# Mutating an antibody Fv against an HMA domain-containing protein

The target was an HMA domain-containing protein from Bacteroidota: MKRLILIMLICITNLAFGQINNKKIETVKIQTSAICDMCEDLIVQQNLAFEKGVRYAEMDLKTGVLTVNYRKDKTSVSHLRSLISSLGYRADSVKADSLAYENLHFCCKKPFEDEK

The starting Fv, with heavy (H:) and light (L:) chains each numbered sequentially, was: VH: QVQLQQSDAELVKPGASVKISCKASGYDFEDKDMHWVKQKPEQGLEWIGYIILFDGDTKYNEKFKGKATLTADKSSSTAYMQLNSLTSEDSAVYFCKMEILMYWGQGTTLTVSS VL: DIVMTQSQKFMSTSLGNRVSVTCKASQNVGSFLAWFQQKPGQSPKTLIYSASSRLSGVPDRFTGSGSGTDFTLTINNVQSEDLAEYFCQQRNSDPYTFGGGTKLEIK

In silico complex, binder last:
């Protein structure tokens, strides 16, 4: 009886401790339409650097691929894609916000829809 | 505006300990990695480790385990590095560096002299 | 540990010239390489990360190239303010090691 009570107390404390430490960090690669250093500055330095849950982010300007390491309890890939879209950039299948795109610096605009 | 402000230069005797601070200001950095780098005039730059401000998790260069202890106060966005059992080999400039912003602190000069 | 080698400790050039600072990794680091500039008495300043991703505010005469083990920082049209030491750092795997540095001198 006394040994059973001690075992249950130990189990309860271990379960509570395990739940407190069960945080999830993930890394995602997001294909963006970024093409120049001004794109990196707006997406990463001015926005993602201030986003809660984002540990770090790196933009490969040769490919436009953005790598983000983030906390799943504070943000999501869906939110990150929406943020990038709101800045005027494509993010995977999420299209760029049209108004934000038009406000980008000229060097940040992809001539993929209009080759004139 | 974002700033990384390090504590003032230290002059200490061998065998002592010192605690260098790096305060991040301008917004909440709780989710960010703070890195520490050692620079000696003739030896170049060495990565010491990092700390995640939100939970205090650390990663150390094996060379600095036991020498350096990284801690953080997430409420003030301040990272700390304690250096123990100081010798003349620990005389260097120590930098904090914010991983995502690519920002460096101004450096803290440590002089260990008998 | 991944050893980063900058074979030229010193380089000398004239205003307007092009110079190339090289960095070689002992193992494949992909594109996870950064370049820093450090002027005397100052903290380092990040110029380029991910081998070729230039930070805003860095003049476009600075370009980074390479992947895997061989990397180059090219400075076109060298200016007097480019007098500095240049370091590479791999960020592929810890410990995140630095090159030994290259001091650029301008005649």
């Amino acid at each position: 009886m006394k040994r059973l009570i001690l075992i249950m107390l130990i189990c309860i404390t271990n379960l509570a401790f395990g739940q407190i430490n069960n945080k999830k960090i993930e890394t995602v690669k997001i294909q963006t339409s970024a093409i120049c250093d001004m794109c990196e500055d707006l997406i990463v330095q001015q926005n993602l650097a201030f986003e809660k849950g984002v540990r770090y982010a790196e933009m490969d300007l040769k490919t436009g691929v953005l790598t983000v390491n983030y906390r799943k309890d504070k943000t999501s890939v869906s939110h990150l894609r929406s943020l990038i879209s709101s800045l005027g950039y494509r993010a995977d299948s999420v299209k760029a916000d049209s108004l934000a795109y038009e406000n980008l610096h000229f060097c940040c605009k992809k001539p993929f829809e209009d080759e004139k | 505006q974002v700033q990384l402000q390090q504590s003032d230069a230290e002059l200490v005797k061998p065998g002592a300990s010192v605690k260098i601070s790096c305060k991040a200001s301008g917004y909440d950095f709780e989710d960010k990695d703070m890195h520490w780098v050692k620079q000696k005039p003739e030896q170049g730059l060495e990565w010491i480790g990092y700390i995640i401000l939100f939970d205090g998790d650390t990663k150390y260069n094996e060379k600095f385990k036991g020498k350096a202890t990284l801690t953080a106060d997430k409420s003030s966005s301040t990272a700390y590095m304690q250096l123990n059992s100081l010798t003349s080999e620990d005389s260097a400039v120590y930098f904090c560096k914010m991983e995502i912003l690519m920002y460096w602190g101004q450096g803290t000069t440590l002089t260990v002299s008998s | 540990d991944i050893v980063m080698t900058q074979s030229q400790k010193f380089m000398s050039t004239s205003l307007g010239n092009r110079v190339s600072v090289t960095c070689k990794a002992s193992q494949n680091v992909g594109s996870f390489l950064a370049w820093f500039q450090q002027k005397p008495g100052q903290s380092p300043k990040t110029l380029i990360y991910s081998a070729s991703s230039r930070l805003s505010g860095v003049p476009d005469r600075f370009t980074g190239s390479g992947s895997g083990t061989d990397f180059t920082l090219t400075i076109n049209n060298v200016q007097s303010e480019d007098l500095a030491e240049y370091f590479c750092q791999q960020r592929n795997s810890d410990p995140y090691t630095f090159g030994g540095g290259t001091k650029l001198e301008i005649k």

All structures and outcomes here are model predictions, and none was tested experimentally.

## H:Asp31Tyr + H:Phe54Glu

In CDR-H1, H:Asp31 hydrogen-bonded to the target's Gly53 backbone and formed salt bridges with Arg71 and Lys74 (unprefixed residues are the target's). H:Phe54, in CDR-H2, rested against Arg71.

In our computational screen, the pair left binding about unchanged and was not kept. H:Tyr31 lay against Lys52 and Gly53, while H:Glu54 took over both salt bridges, suggesting that one acid stood in for another.

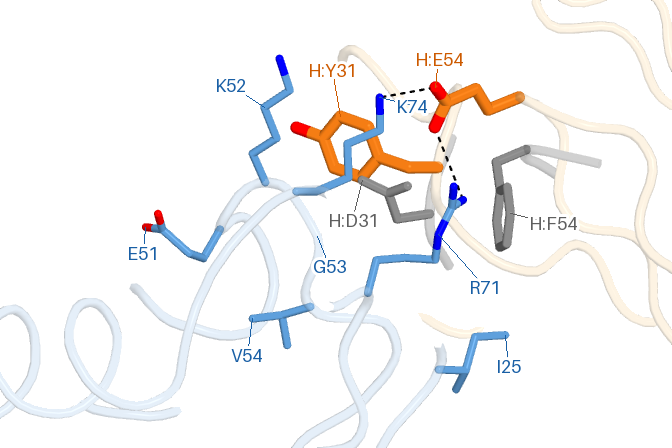
H:Asp31Tyr + H:Phe54Glu near Gly53, Arg71 and Lys74, with old side chains gray, new ones orange and target residues blue. The close-ups each come from a single predicted structure, whose polar contacts are dashed; a bond that most other predictions lack is treated as absent in the text.

## L:Ser50Phe + L:Arg54Asn

In CDR-L2, L:Ser50 hydrogen-bonded to Glu58 and L:Arg54 formed a salt bridge with Asp37.

Predicted engagement of the target stayed much the same, so the starting design remained. L:Phe50 leaned on Asp60, while L:Asn54 only grazed Asp37 and Leu61. New packing may have offset the lost polar contacts.

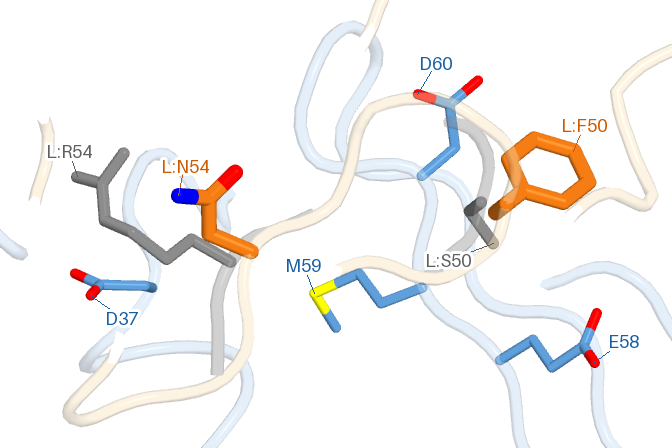
L:Ser50Phe + L:Arg54Asn with Asp37, Glu58 and Asp60.

## H:Glu99Asn + L:Ser50Val

H:Glu99, in CDR-H3, sat close to the like-charged Glu58, the hydrogen-bond partner of L:Ser50.

With both mutations in place, the modelled binder plausibly bound better, and it became the working design. H:Asn99 brushed Tyr56, L:Val50 packed against Glu58 and Asp60, and H:Phe54 gained contact with Ile25. Relief of charge repulsion and added packing could each have helped.

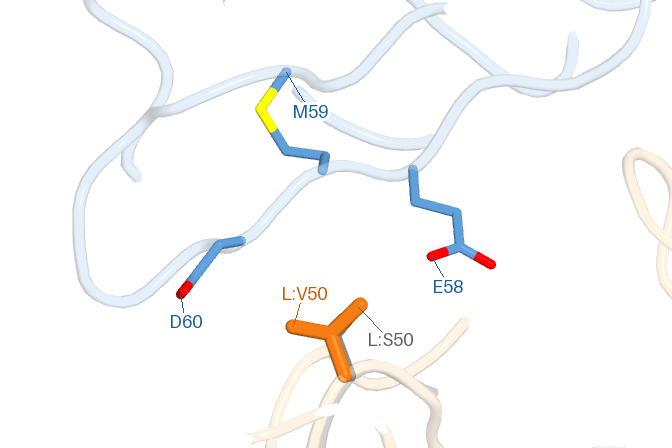
L:Ser50Val beside Glu58, Met59 and Asp60.

## H:Lys32Trp + H:Asp33Gln

In CDR-H1, H:Lys32 hydrogen-bonded to the backbone of Ala49, Glu51 and Val54, and H:Asp33 formed a salt bridge with Arg55.

The prediction was a far worse binder, which was discarded. The model could not place it reliably. Tryptophan cannot donate several hydrogen bonds as lysine does, and glutamine lacks aspartate's charge, so either loss might have been responsible.

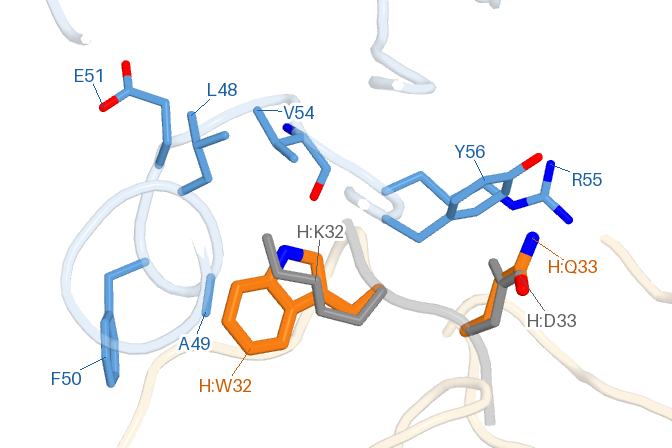
H:Lys32Trp + H:Asp33Gln laid onto the working design's pose, near Ala49, Glu51, Val54 and Arg55.

## H:Tyr50Asp + L:Arg91Gln

H:Tyr50, in CDR-H2, only skimmed Arg55, while L:Arg91, in CDR-L3, paired with Glu58.

Model output showed severely impaired binding, and the pair was dropped. No dependable pose emerged. Possible causes included the lost salt bridge and the cost of putting a charge in place of an aromatic ring.

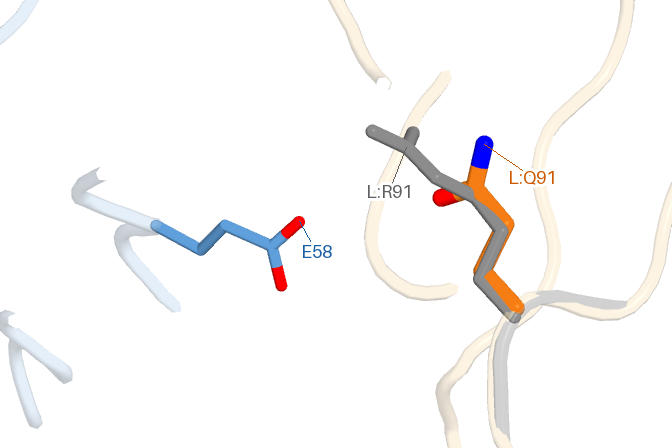
L:Arg91Gln with Glu58.

## L:Asn92Gln

L:Asn92, in CDR-L3, had no persistent contact with the target.

In our screen, this mutation was predicted to strengthen binding, and it joined the working design. The slightly longer glutamine made no stable contact either, so the contacts did not explain the gain.

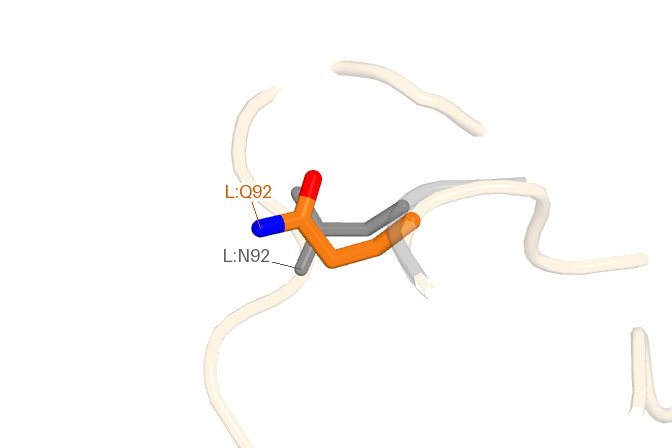
L:Asn92Gln, with no target residue close enough to draw.

## H:Glu30Gln + L:Leu55Thr

H:Glu30, in CDR-H1, formed a salt bridge with Arg71. L:Leu55, in CDR-L2, lightly touched Asp37, Glu40 and Gln45.

Predicted engagement waned sharply, and neither mutation was kept. The variant's placement was uncertain. Neutralizing the acid may have weakened attraction to Arg71, or the smaller threonine may have supported its loop less well.

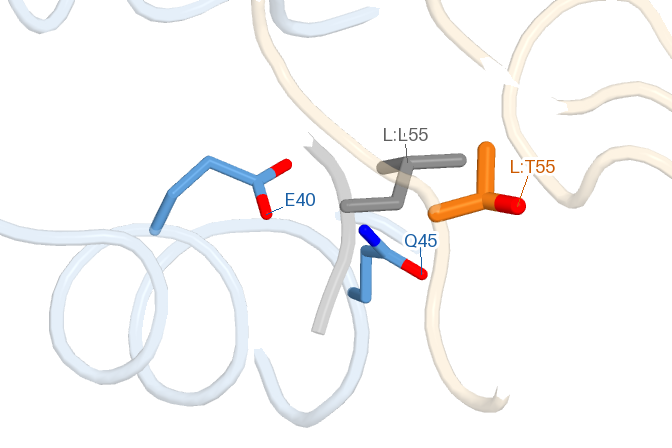
L:Leu55Thr near Glu40 and Gln45.

## H:Asp33Thr + H:Met102Leu

H:Asp33 paired with Arg55, while H:Met102, in CDR-H3, just reached Gln45.

With these mutations, the modelled binder plausibly bound far worse and was set aside. It had no reliable pose. Like glutamine earlier, threonine removed the charge facing Arg55, a likely cost, although branched leucine could also have disturbed CDR-H3.

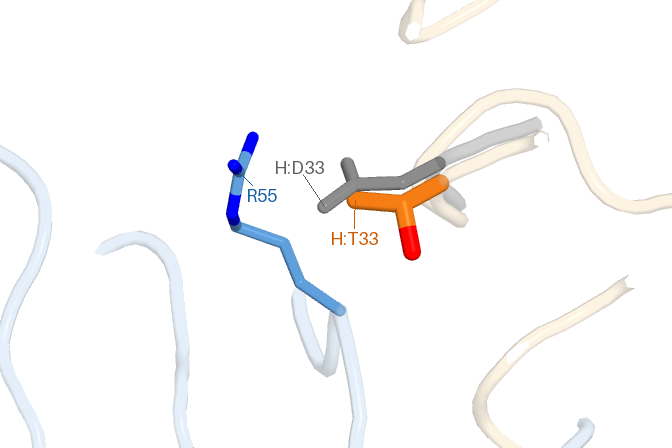
H:Asp33Thr beside Arg55.

## H:Met102Asp + L:Ser53Asn

H:Met102 grazed Gln45. L:Ser53, in CDR-L2, hydrogen-bonded to the backbone of Met59 and Leu61 and packed against Leu61.

The predicted result was a much worse binder, leaving the working design unchanged. H:Asp102 made no lasting contact, L:Asn53 kept only the Met59 bond, and L:Val50 lost Asp60. New contacts elsewhere, including L:Arg54 with Asp37, apparently did not compensate. Asparagine may have fitted the backbone less neatly, and aspartate may have unsettled CDR-H3.

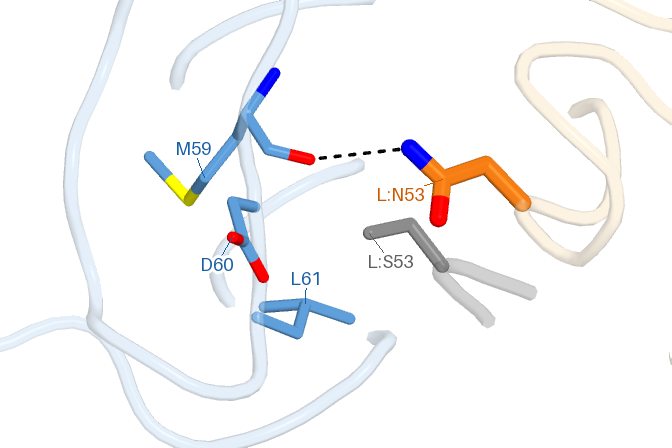
L:Ser53Asn alongside Met59, Asp60 and Leu61.

## H:Asp57Glu + L:Phe32Ser

Neither H:Asp57, in CDR-H2, nor L:Phe32, in CDR-L1, touched the target consistently.

Model output indicated improved binding, and both mutations were carried forward. The longer acid and the small serine also lacked stable contacts, leaving the improvement unexplained.

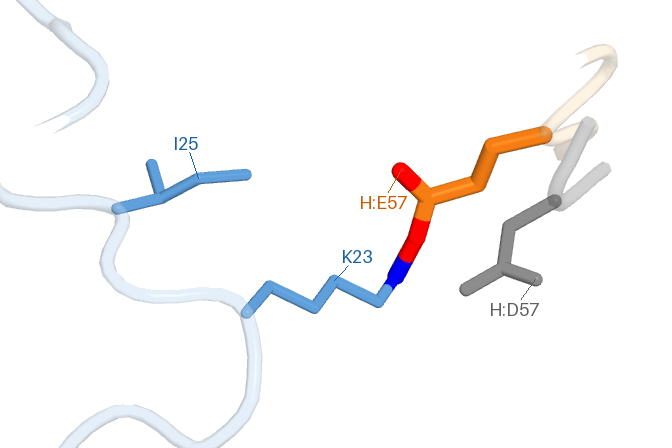
H:Asp57Glu with Lys23 and Ile25.

## H:Leu101Phe + L:Tyr49Asn

H:Leu101, in CDR-H3, packed against Ala49 and Phe50. The framework residue L:Tyr49 lay against Glu40 and Glu58 and hydrogen-bonded to Glu40 and the Met59 backbone.

In our screen, the pair was predicted to weaken binding greatly, and it was dropped. H:Phe101 retained both partners, but L:Asn49 held none. That pointed toward the lost tyrosine, whose ring supplied both packing and reach, though neither mutation was tried alone.

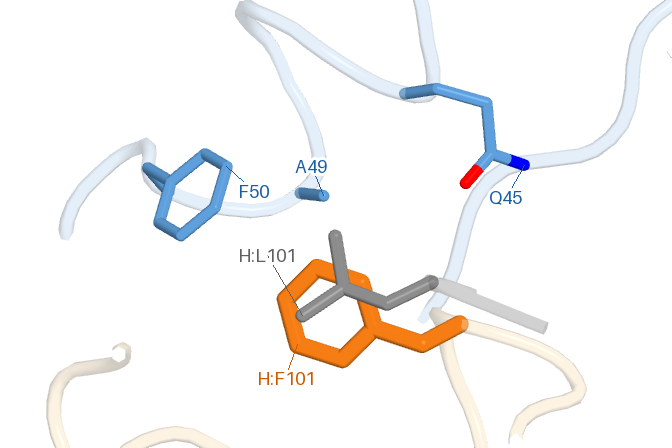
H:Leu101Phe near Gln45, Ala49 and Phe50.

## H:Ile100Ser + L:Ser53Asn

H:Ile100, in CDR-H3, nestled against Ala49, Tyr56 and Ala57, and its backbone hydrogen-bonded to Gln45. L:Ser53 held the Met59 and Leu61 backbone.

Modelled engagement waned, so the working design stood. The pose shifted, with H:Ser100 only brushing Ala49, Arg55 and Tyr56. L:Asn53 kept the Met59 bond and met Glu40, but lost Leu61. Despite new light-chain hydrogen bonds to Asp41 and Gln45, serine was probably too small and polar to replace isoleucine, and asparagine may have added to the loss.

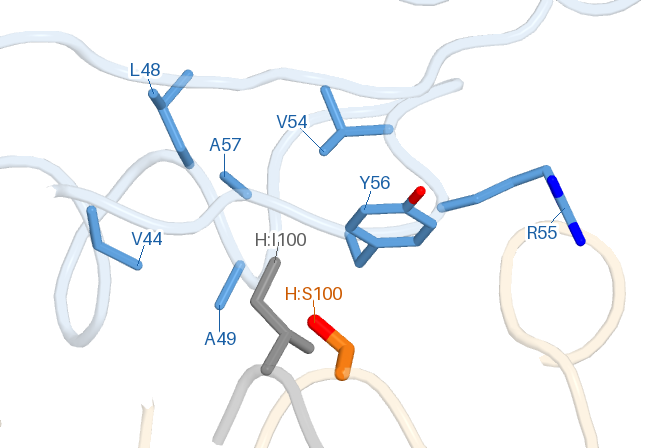
H:Ile100Ser among Ala49, Tyr56 and Ala57.

## H:Tyr50Leu + L:Tyr96Phe

H:Tyr50 made glancing contact with Arg55, and L:Tyr96, in CDR-L3, had no regular target partner.

With both replaced, the modelled binder plausibly bound better and became the working design. Neither new residue steadily touched the target, so any benefit was probably indirect. Given the earlier aspartate variant, heavy-chain position 50 may prefer a hydrophobic side chain, though both variants carried a second mutation.

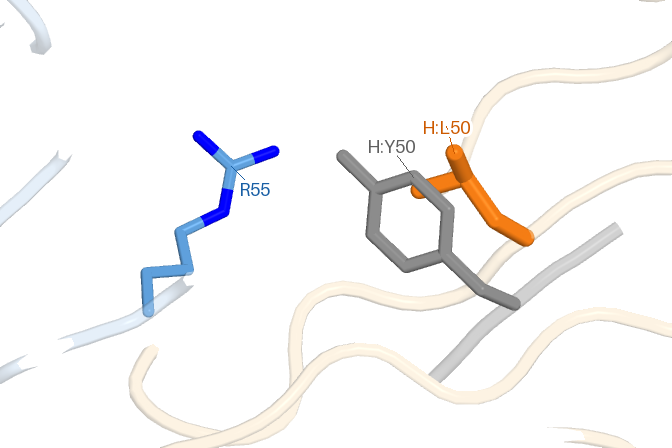
H:Tyr50Leu with Arg55.

## H:Asp28Leu + H:Ile100Ser

H:Asp28, in CDR-H1, formed a salt bridge with Lys52, and H:Ile100 sat against Ala49, Tyr56 and Ala57.

The prediction was a worse binder, which was not kept. H:Leu28 only skimmed Phe50, Glu51 and Lys52, H:Ser100 had no stable contact, and H:Leu101 lost Phe50, although L:Arg91 regained Glu58. A second decline with H:Ser100 supported a need for nonpolar bulk there, but the missing Lys52 bridge could also have mattered.

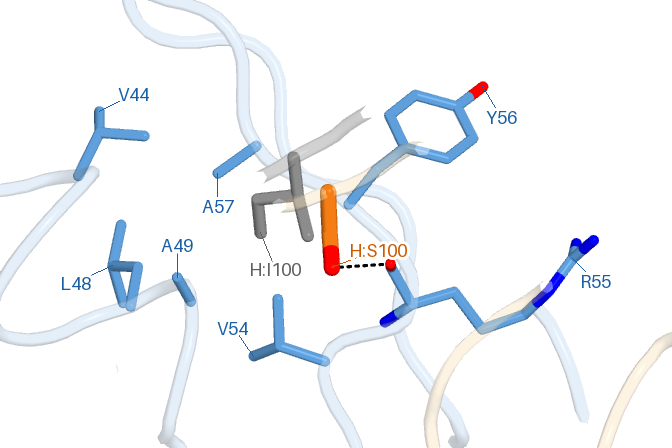
H:Ile100Ser near Leu48, Ala49, Tyr56 and Ala57.

## H:Lys32Arg + H:Asp33Leu

H:Lys32 bonded to the backbone of Ala49 and Val54, while H:Asp33 paired with Arg55.

Model output showed heavily impaired binding, and the variant was discarded. No trustworthy pose was found. Arginine kept the positive charge but may have been too bulky, while leucine, like the other replacements for H:Asp33, could not form the salt bridge.

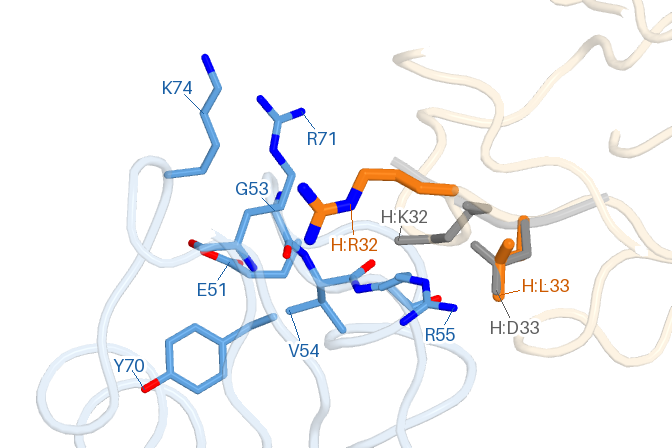
H:Lys32Arg + H:Asp33Leu laid onto the working design's pose, near Glu51, Val54 and Arg55.

## The final design

The best design carried H:Tyr50Leu + H:Asp57Glu + H:Glu99Asn + L:Phe32Ser + L:Ser50Val + L:Asn92Gln + L:Tyr96Phe. It was predicted to bind far better than the start, with a confidently modelled interface.

Its sequence was: VH: QVQLQQSDAELVKPGASVKISCKASGYDFEDKDMHWVKQKPEQGLEWIGLIILFDGETKYNEKFKGKATLTADKSSSTAYMQLNSLTSEDSAVYFCKMNILMYWGQGTTLTVSS VL: DIVMTQSQKFMSTSLGNRVSVTCKASQNVGSSLAWFQQKPGQSPKTLIYVASSRLSGVPDRFTGSGSGTDFTLTINNVQSEDLAEYFCQQRQSDPFTFGGGTKLEIK

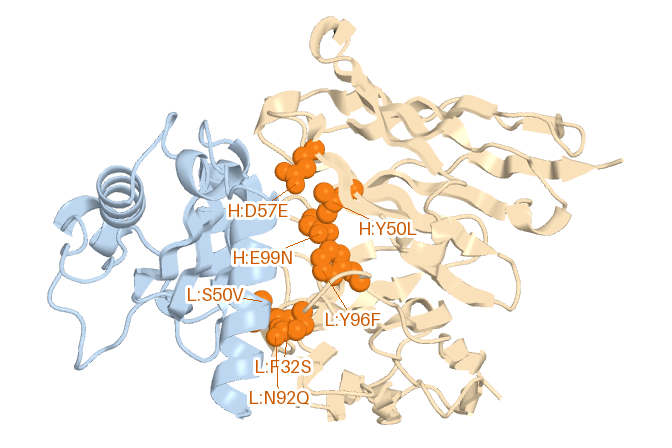
The final complex, with the target pale blue, the binder pale orange and side chains that differ from the start as orange spheres.

## What this target wants from a binder

The predictions favored acids facing the target's basic residues: H:Asp33 at Arg55, H:Asp28 at Lys52 and H:Asp31 at Arg71, where an acid at heavy-chain position 54 seemed able to substitute. Between these, H:Lys32 donated hydrogen bonds to the target's backbone.

They also favored nonpolar bulk around Ala49, Phe50 and Tyr56, supplied by H:Ile100 and H:Leu101, with H:Val2 and H:Tyr27 against Phe50. Along Glu58 to Leu61, the preferred set was an aromatic hydrogen-bond donor at L:Tyr49, compact packing at L:Val50 and a small hydroxyl at L:Ser53, with neutral H:Asn99 replacing the acid near Glu58.

The predictions argued against neutralizing H:Asp33, enlarging H:Lys32 or L:Ser53, shrinking H:Ile100 or L:Tyr49, and replacing H:Met102, though each was tried only alongside another mutation. Most predicted gains came at positions with little direct contact, so those merit exploring while the main contacts are preserved.